User: A histidine, flanked by two phenylalanines, lies on the strands of this site in a subtilisin inhibitor domain-containing protein from Nocardiopsis.

The target sequence is: MRKRSLASALAAFALAGGLVPASAAPATAGAPDNIPKRPTAVLHFFRGDGQAALMGKASVARDYVGRLTCGPAGGDHPDAKEACKAIREASGRLEDIPPRKGTCTLEYRPVPMEVFGVWEGEAVHHARTFGNPCLVGVEAAGVFNF

The starting minibinder, 81 residues long, is: METEDELFVEIVELAEMVEELVKRGDERALEALERLEELIERYEEMSDDEEMKEFVEEMYRHQGFPVKIASLERMLDLKRR

Here is the predicted structure of the unmutated complex.
């Protein structure tokens, strides 16, 4: 009788898949111990059309630049640890990151950039146009400089 | 819960999990990708924010999951032989 508590009944619980919690949480929800830790932040950077920006035109064209992860620091950023530190010191607000020291020309060759992603469980969307490519490396402490 | 911001966060975080499962050759990547696609469809129906919806589509494209998953499926089929 107890042996006829069939694997079929247990298999019915296995159909509750996905990472959504609560009553829909299957045995695989919450990731077993052998799944890598997810970073606490994932930011995706894009570069827009500088020529359109120079002419004062809106543009929908943009190129993928790269991904920055934090907690742990990684992704495509050449200085991921320093970038994560700068963002953390600004409490995750990309607009509040102070410039670092550096000397750039006053040439106007605009570099429109956008960031989308997640910082410590909250959605992030930030757009910023730098005055020229050198300023991408100075402003916001080089966080946008892939 | 199901605010569009909470769903957006879940999508971005799940995409990271799919990436790691694929890198490990873990077949759970297949189920995770199906779930990710379901969440993306739901987000596109829920949200009026065209820039955020465009990003979600671009993120999905740039991570290249269909190609990576096809490669994983071939590897798993070879192991079963």
């Amino acid at each position: 009788m107890r042996k006829r508590s069939l694997a079929s009944a247990l298999a019915a619980f296995a159909l509750a898949g996905g990472l959504v919690p609560a009553s829909a949480a299957p045995a695989t929800a919450g990731a077993p111990d052998n799944i890598p830790k997810r970073p606490t932040a994932v930011l995706h950077f894009f570069r827009g059309d500088g020529q359109a920006a120079l002419m004062g035109k809106a543009s929908v064209a943009r190129d993928y630049v790269g991904r920055l992860t934090c907690g742990p620091a990684g992704g495509d950023h050449p200085d991921a640890k320093e970038a994560c530190k700068a963002i953390r010191e600004a409490s995750g607000r990309l607009e509040d990151i102070p410039p670092r020291k550096g000397t750039c020309t006053l040439e106007y060759r605009p570099v429109p950039m956008e960031v989308f992603g997640v910082w410590e469980g909250e959605a992030v969307h930030h757009a910023r146009t730098f005055g020229n490519p050198c300023l991408v490396g100075v402003e916001a402490a080089g966080v946008f400089n892939f | 819960m199901e605010t569009e911001d909470e769903l957006f966060v879940e999508i971005v975080e799940l995409a990271e999990m799919v990436e790691e499962l694929v890198k490990r050759g873990d077949e759970r990547a297949l189920e995770a990708l199906e779930r990710l696609e379901e969440l993306i469809e739901r987000y596109e129906e829920m949200s009026d924010d065209e820039e955020m919806k465009e990003f979600v589509e671009e993120m999905y494209r740039h991570q290249g999951f269909p190609v990576k998953i096809a490669s994983l499926e071939r590897m798993l089929d070879l192991k079963r032989r």

How do they meet?

Reply: Binder helix 1 lies across the target's Val42, Val118 and nearby loops, while helix 3 covers its aromatic patch of His44, Phe46 and Phe116. All structures and binding effects here are computed, not measured.

User: Binder Glu13, in helix 1, only grazes target Arg38, Val118 and Gly121. What does E13Y do?

Reply: It gives a better predicted binder, which becomes the current lead. The tyrosine rests against target Arg38, Thr40, Val42, Val118 and Gly121, and hydrogen-bonds to the backbones of Thr40 and Gly121. An uncharged ring probably fills this partly hydrophobic spot better than a carboxylate.

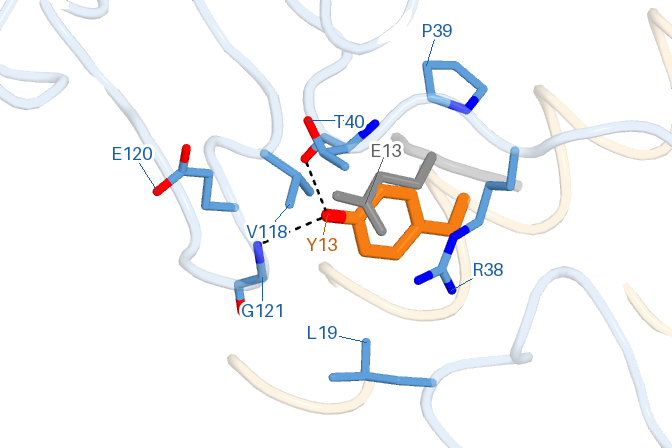
E13Y, with the old side chain gray and the new one orange, near target Arg38, Thr40, Val118 and Gly121 in blue. Here and below, any dashes link polar atoms that lie close in one sampled model; the text follows the consensus of the predictions, so the two can differ.

User: Binder Val9 nestles against target Val118, Gly121, Glu122 and Ala123. How about V9D?

Reply: This variant is a poorer predicted binder. Aspartate keeps only target Val118, and binder Tyr13 stops packing against target Gly121. A negative charge likely suits neither the nonpolar surface nor the target's nearby Glu122.

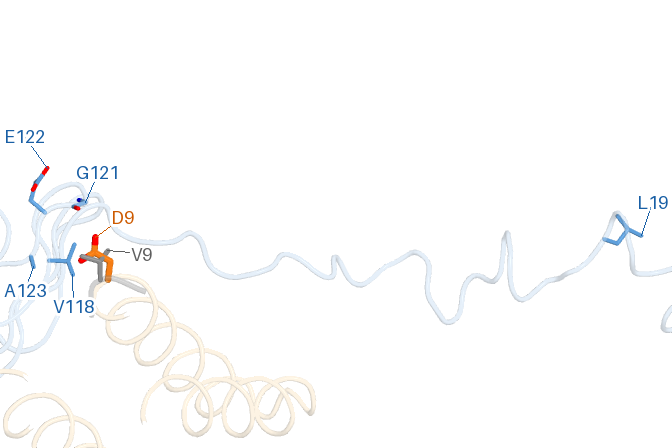
V9D beside target Val118, Gly121, Glu122 and Ala123.

User: V9R/L21F replaces that same valine along with binder Leu21, which touches target Pro36. What happens?

Reply: The pair makes a poorer predicted binder. Phenylalanine still meets target Pro36, while arginine bonds to the target's Gly121 backbone but gives up Glu122 and Ala123. Binder Tyr13 also loses its hold on target Thr40. The long arginine may be disruptive, though neither mutation is tested alone.

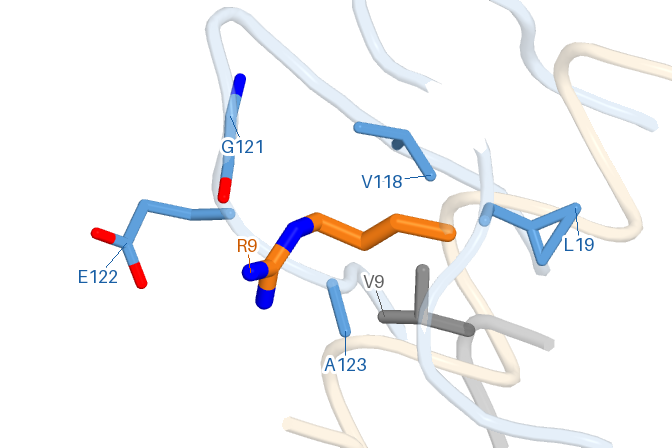
V9R with target Val118, Gly121, Glu122 and Ala123.

User: And V12Y, where the binder's valine sits on target Val42 and Val118?

Reply: That is a far poorer predicted binder. The ring leaves target Val42 and meets His44, Gly117 and Val118, while binder Phe55 loses target His44. Tyrosine seems too large here, disturbing helix 3 as well.

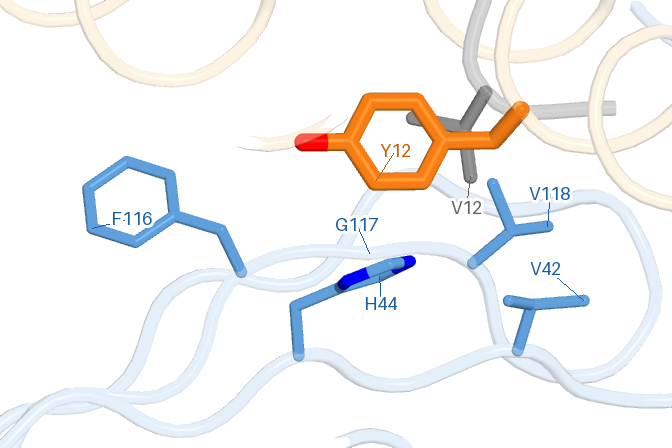
V12Y among target Val42, His44, Gly117 and Val118.

User: Binder Glu31, in helix 2, has no lasting contact with the target. What about E31M?

Reply: Predicted binding is about the same, so the current lead stays. Methionine finds no stable partner either.

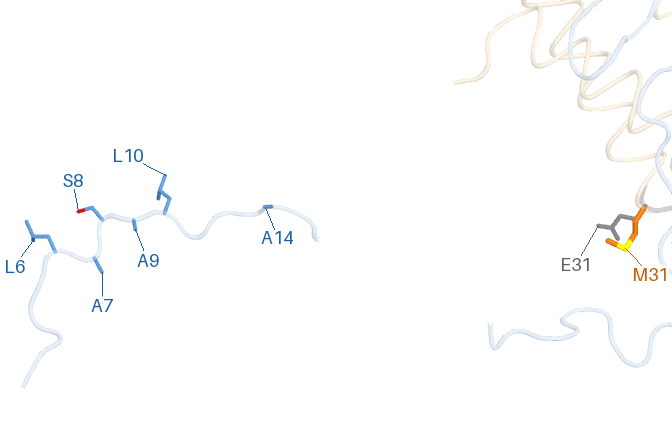
E31M with target Leu6, Ala7 and Leu10.

User: What of E41K, at another helix 2 glutamate without a regular target partner?

Reply: It is neither a better nor a poorer predicted binder. Lysine also stays off the interface, which likely explains why reversing the charge matters little.

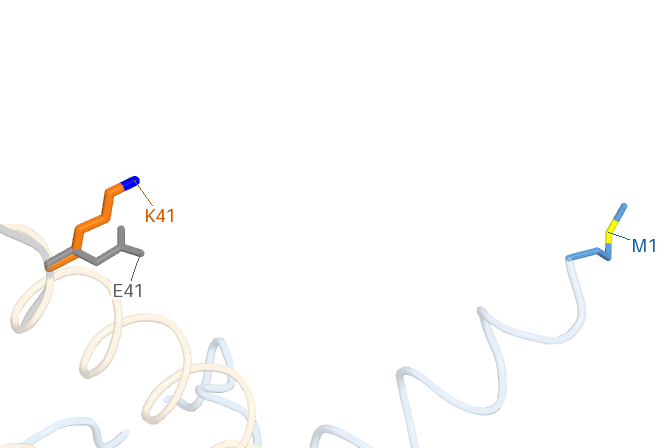
E41K with target Met1.

User: Binder Phe55, in helix 3, lies against target His44, Phe46 and Phe116. How does F55W fare?

Reply: The result is a poorer predicted binder. Tryptophan keeps both target phenylalanines but loses His44, suggesting that the larger ring fits this patch less closely.

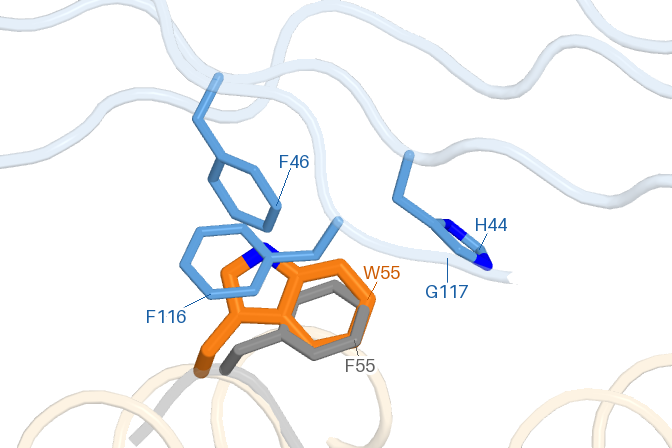
F55W against target His44, Phe46 and Phe116.

User: Back at binder Val9, against target Val118 and Gly121 through Ala123, what does V9W do?

Reply: It yields a far poorer predicted binder. No reliable bound arrangement emerges, so its contacts are unknown. Taken with the aspartate and arginine variants, this suggests a need for something both small and nonpolar.

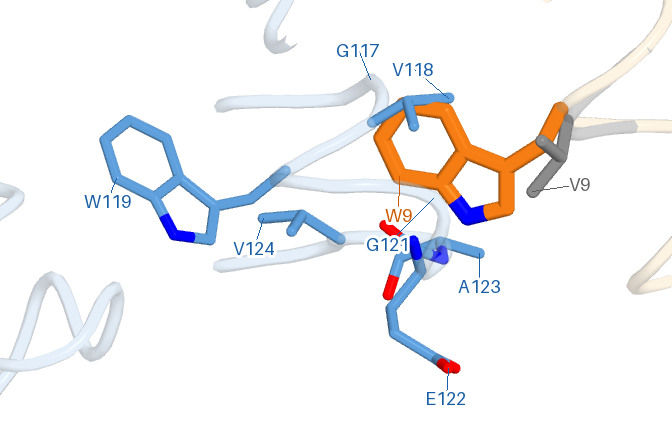
V9W laid onto the current lead's pose, near target Val118, Gly121 and Ala123.

User: Binder Glu27, in helix 2, doesn't consistently reach the target. And E27Q?

Reply: The variant is a comparable predicted binder and isn't kept. Glutamine makes no lasting contact either.

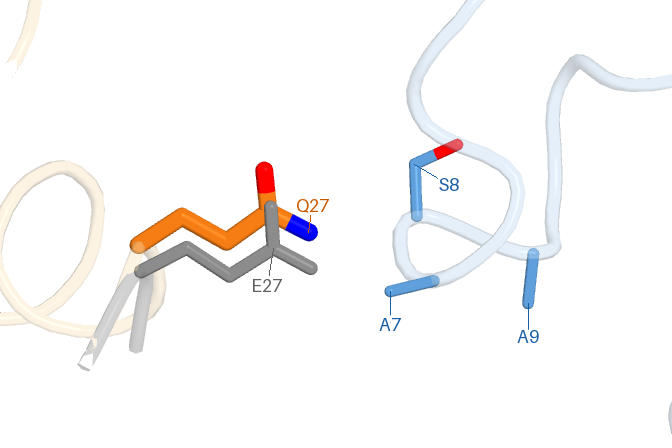
E27Q with target Ala7, Ser8 and Ala9.

User: Binder Glu51 forms a salt bridge with target Arg62, lies near Glu114 and touches Phe116 and His125. Binder Met59 touches target His44. What about E51P/M59F?

Reply: Predicted binding hardly changes, and the current lead stands. Proline retains only target His125, while phenylalanine meets target His44 and Tyr64. Losing the salt bridge and some packing may be offset by the new aromatic contact and less repulsion from target Glu114.

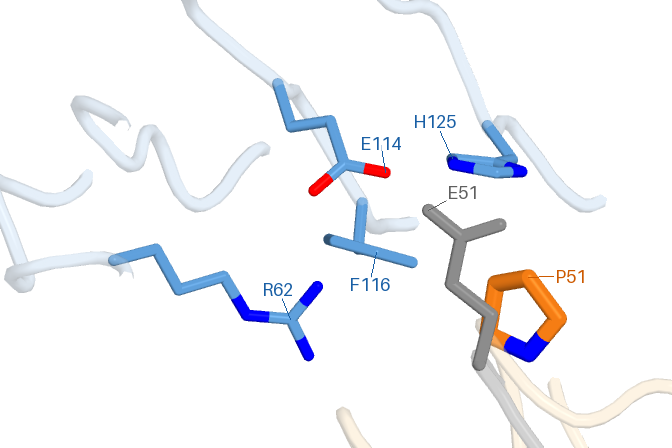
E51P near target Arg62, Glu114, Phe116 and His125.

User: Binder Tyr13 spans the target's Arg38, Thr40, Val42, Val118 and Gly121. What follows from Y13R?

Reply: A far poorer predicted binder. Arginine bonds to the backbone of target Pro39 but loses the tyrosine's packing and hydrogen bonds, and brings positive charge close to target Arg38. Lost packing and repulsion probably both contribute.

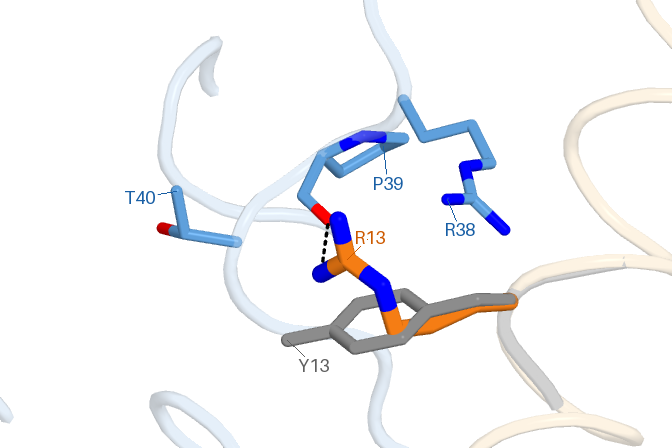
Y13R near target Arg38, Pro39 and Thr40, with the old binder laid onto the new pose.

User: How about E73K, at a helix 4 glutamate with no persistent target contact?

Reply: It makes a similar predicted binder and isn't carried forward. The lysine likewise remains unengaged.

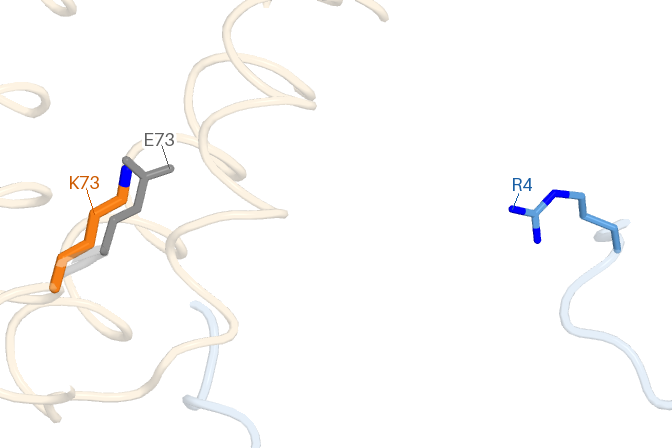
E73K with target Arg4.

User: Binder Glu20 touches target Pro36, and binder Glu54 forms a salt bridge with target Arg62. What does E20R/E54R do?

Reply: This is a better predicted binder and becomes the current lead, with E13Y retained. Binder Arg20 lies along target Pro36 and Pro39 and hydrogen-bonds to the Lys37 backbone. Binder Arg54 bonds to the backbone of target Val60 and leans on Val60 and Arg62, despite the latter's like charge, while binder Glu58 pairs with Arg62. Long side chains reaching backbone carbonyls may explain the gain, but neither mutation can be credited alone.

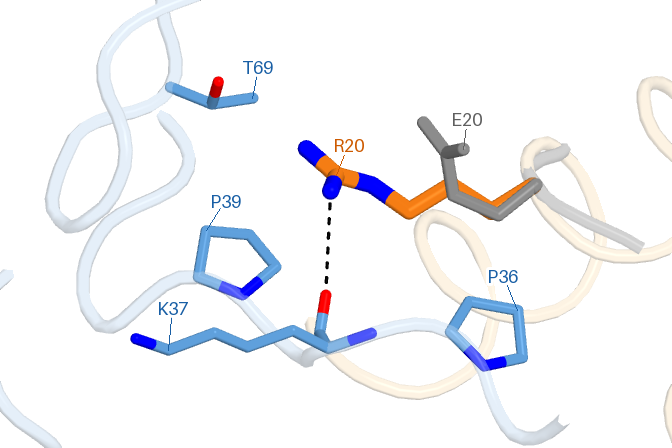
E20R beside target Pro36, Lys37 and Pro39.

User: Neither Glu31 nor Asp77 of the binder holds on to the target. What about E31A/D77E?

Reply: As a predicted binder it is level with the current lead, which stays. Both new residues also lack stable contacts.

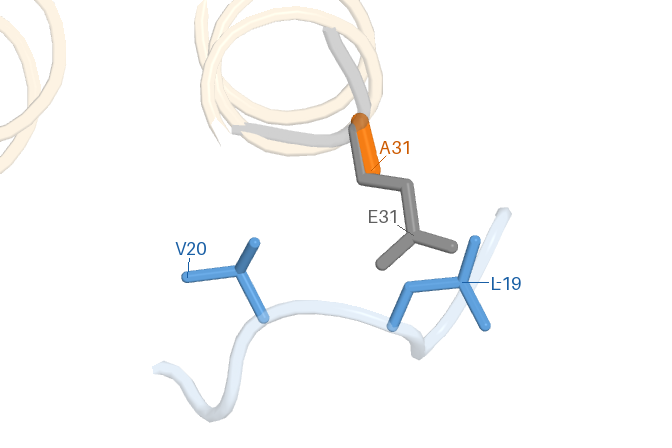
E31A with target Leu19 and Val20, the old binder laid onto the new pose.

User: Binder Phe8 covers target Gly117 and Ala123, and binder Arg28 bonds to the backbone of target Asn34. How does F8K/R28A compare?

Reply: It comes out a poorer predicted binder. Lysine only brushes target Phe116 and Ala123, alanine loses the hydrogen bond, and several helix 3 contacts disappear as the binder shifts. Either mutation, or both, could be responsible.

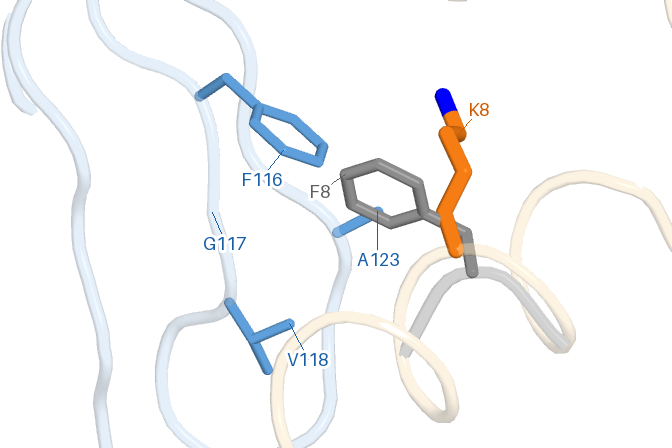
F8K near target Phe116, Gly117 and Ala123.

User: What about Y13M, replacing the binder tyrosine that packs between target Thr40 and Gly121 and bonds to both backbones?

Reply: It is a roughly equal predicted binder, so tyrosine stays. Methionine packs against target Pro39, Val42 and Val118 without those hydrogen bonds. Since glutamate and arginine both fare worse than tyrosine, uncharged packing may be what matters most here.

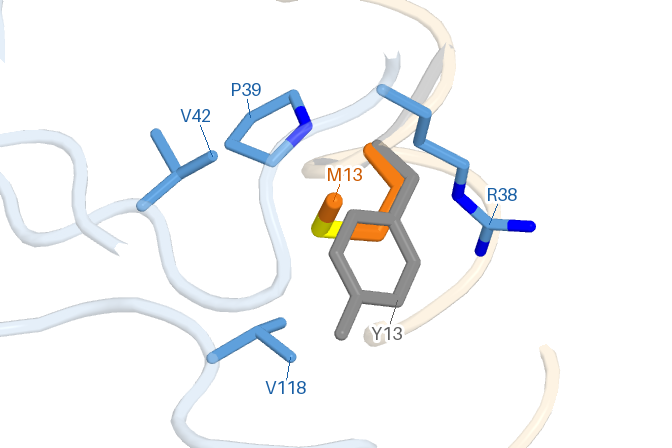
Y13M near target Pro39, Val42 and Val118, with the old binder laid onto the new pose.

User: E31A/H62N changes the binder's unengaged Glu31 and its His62, which rests on target Tyr64. What is the effect?

Reply: Predicted binding is essentially unchanged, and the pair isn't kept. Alanine stays clear and asparagine still meets target Tyr64, so that contact apparently doesn't require a ring.

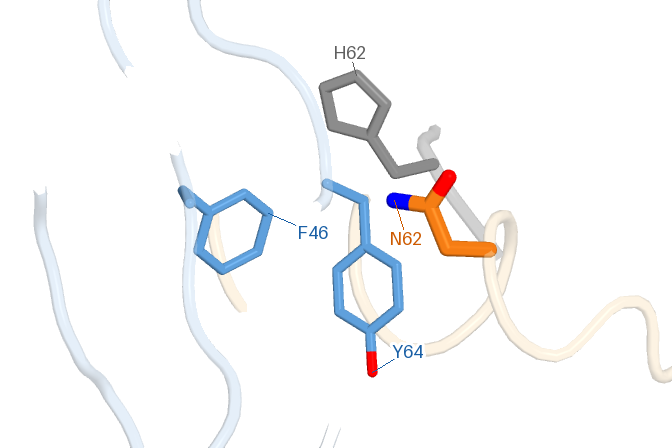
H62N beside target Phe46 and Tyr64.

User: Which design is best overall?

Reply: E13Y/E20R/E54R, a far better predicted binder than the start, with a confidently modelled interface.

Its sequence is: METEDELFVEIVYLAEMVERLVKRGDERALEALERLEELIERYEEMSDDEEMKRFVEEMYRHQGFPVKIASLERMLDLKRR

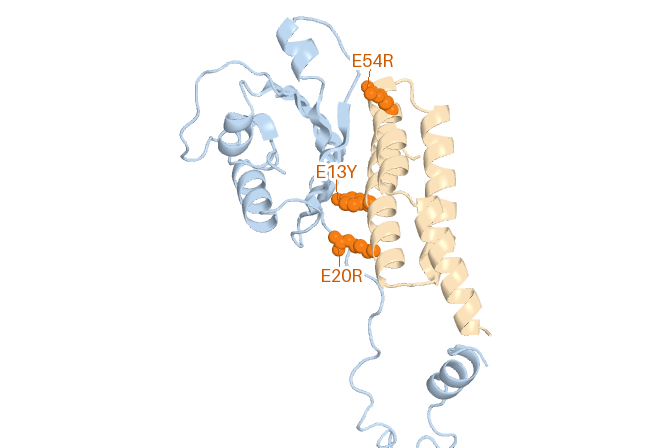
The final complex, with the target pale blue, the binder pale orange and the side chains from E13Y/E20R/E54R as orange spheres.

User: What does this target want from a binder?

Reply: The predictions favor close nonpolar packing from helix 1 around target Val42, Val118 and Ala123. That means small valines at binder positions 9 and 12, a larger uncharged residue such as tyrosine or methionine at 13, and probably phenylalanine at 8. On helix 3, they favor phenylalanine at 55 against the target's aromatic patch. At the edges, they favor arginines at binder positions 20 and 54, judged as a pair, reaching the backbone of target loops.

They disfavor charge at binder positions 9 and 13, large rings at 9 and 12, tryptophan at 55, and losing binder Phe8 and Arg28 together. The mutations tried off the interface, at binder positions 27, 31, 41, 73 and 77, leave predicted binding much as it is.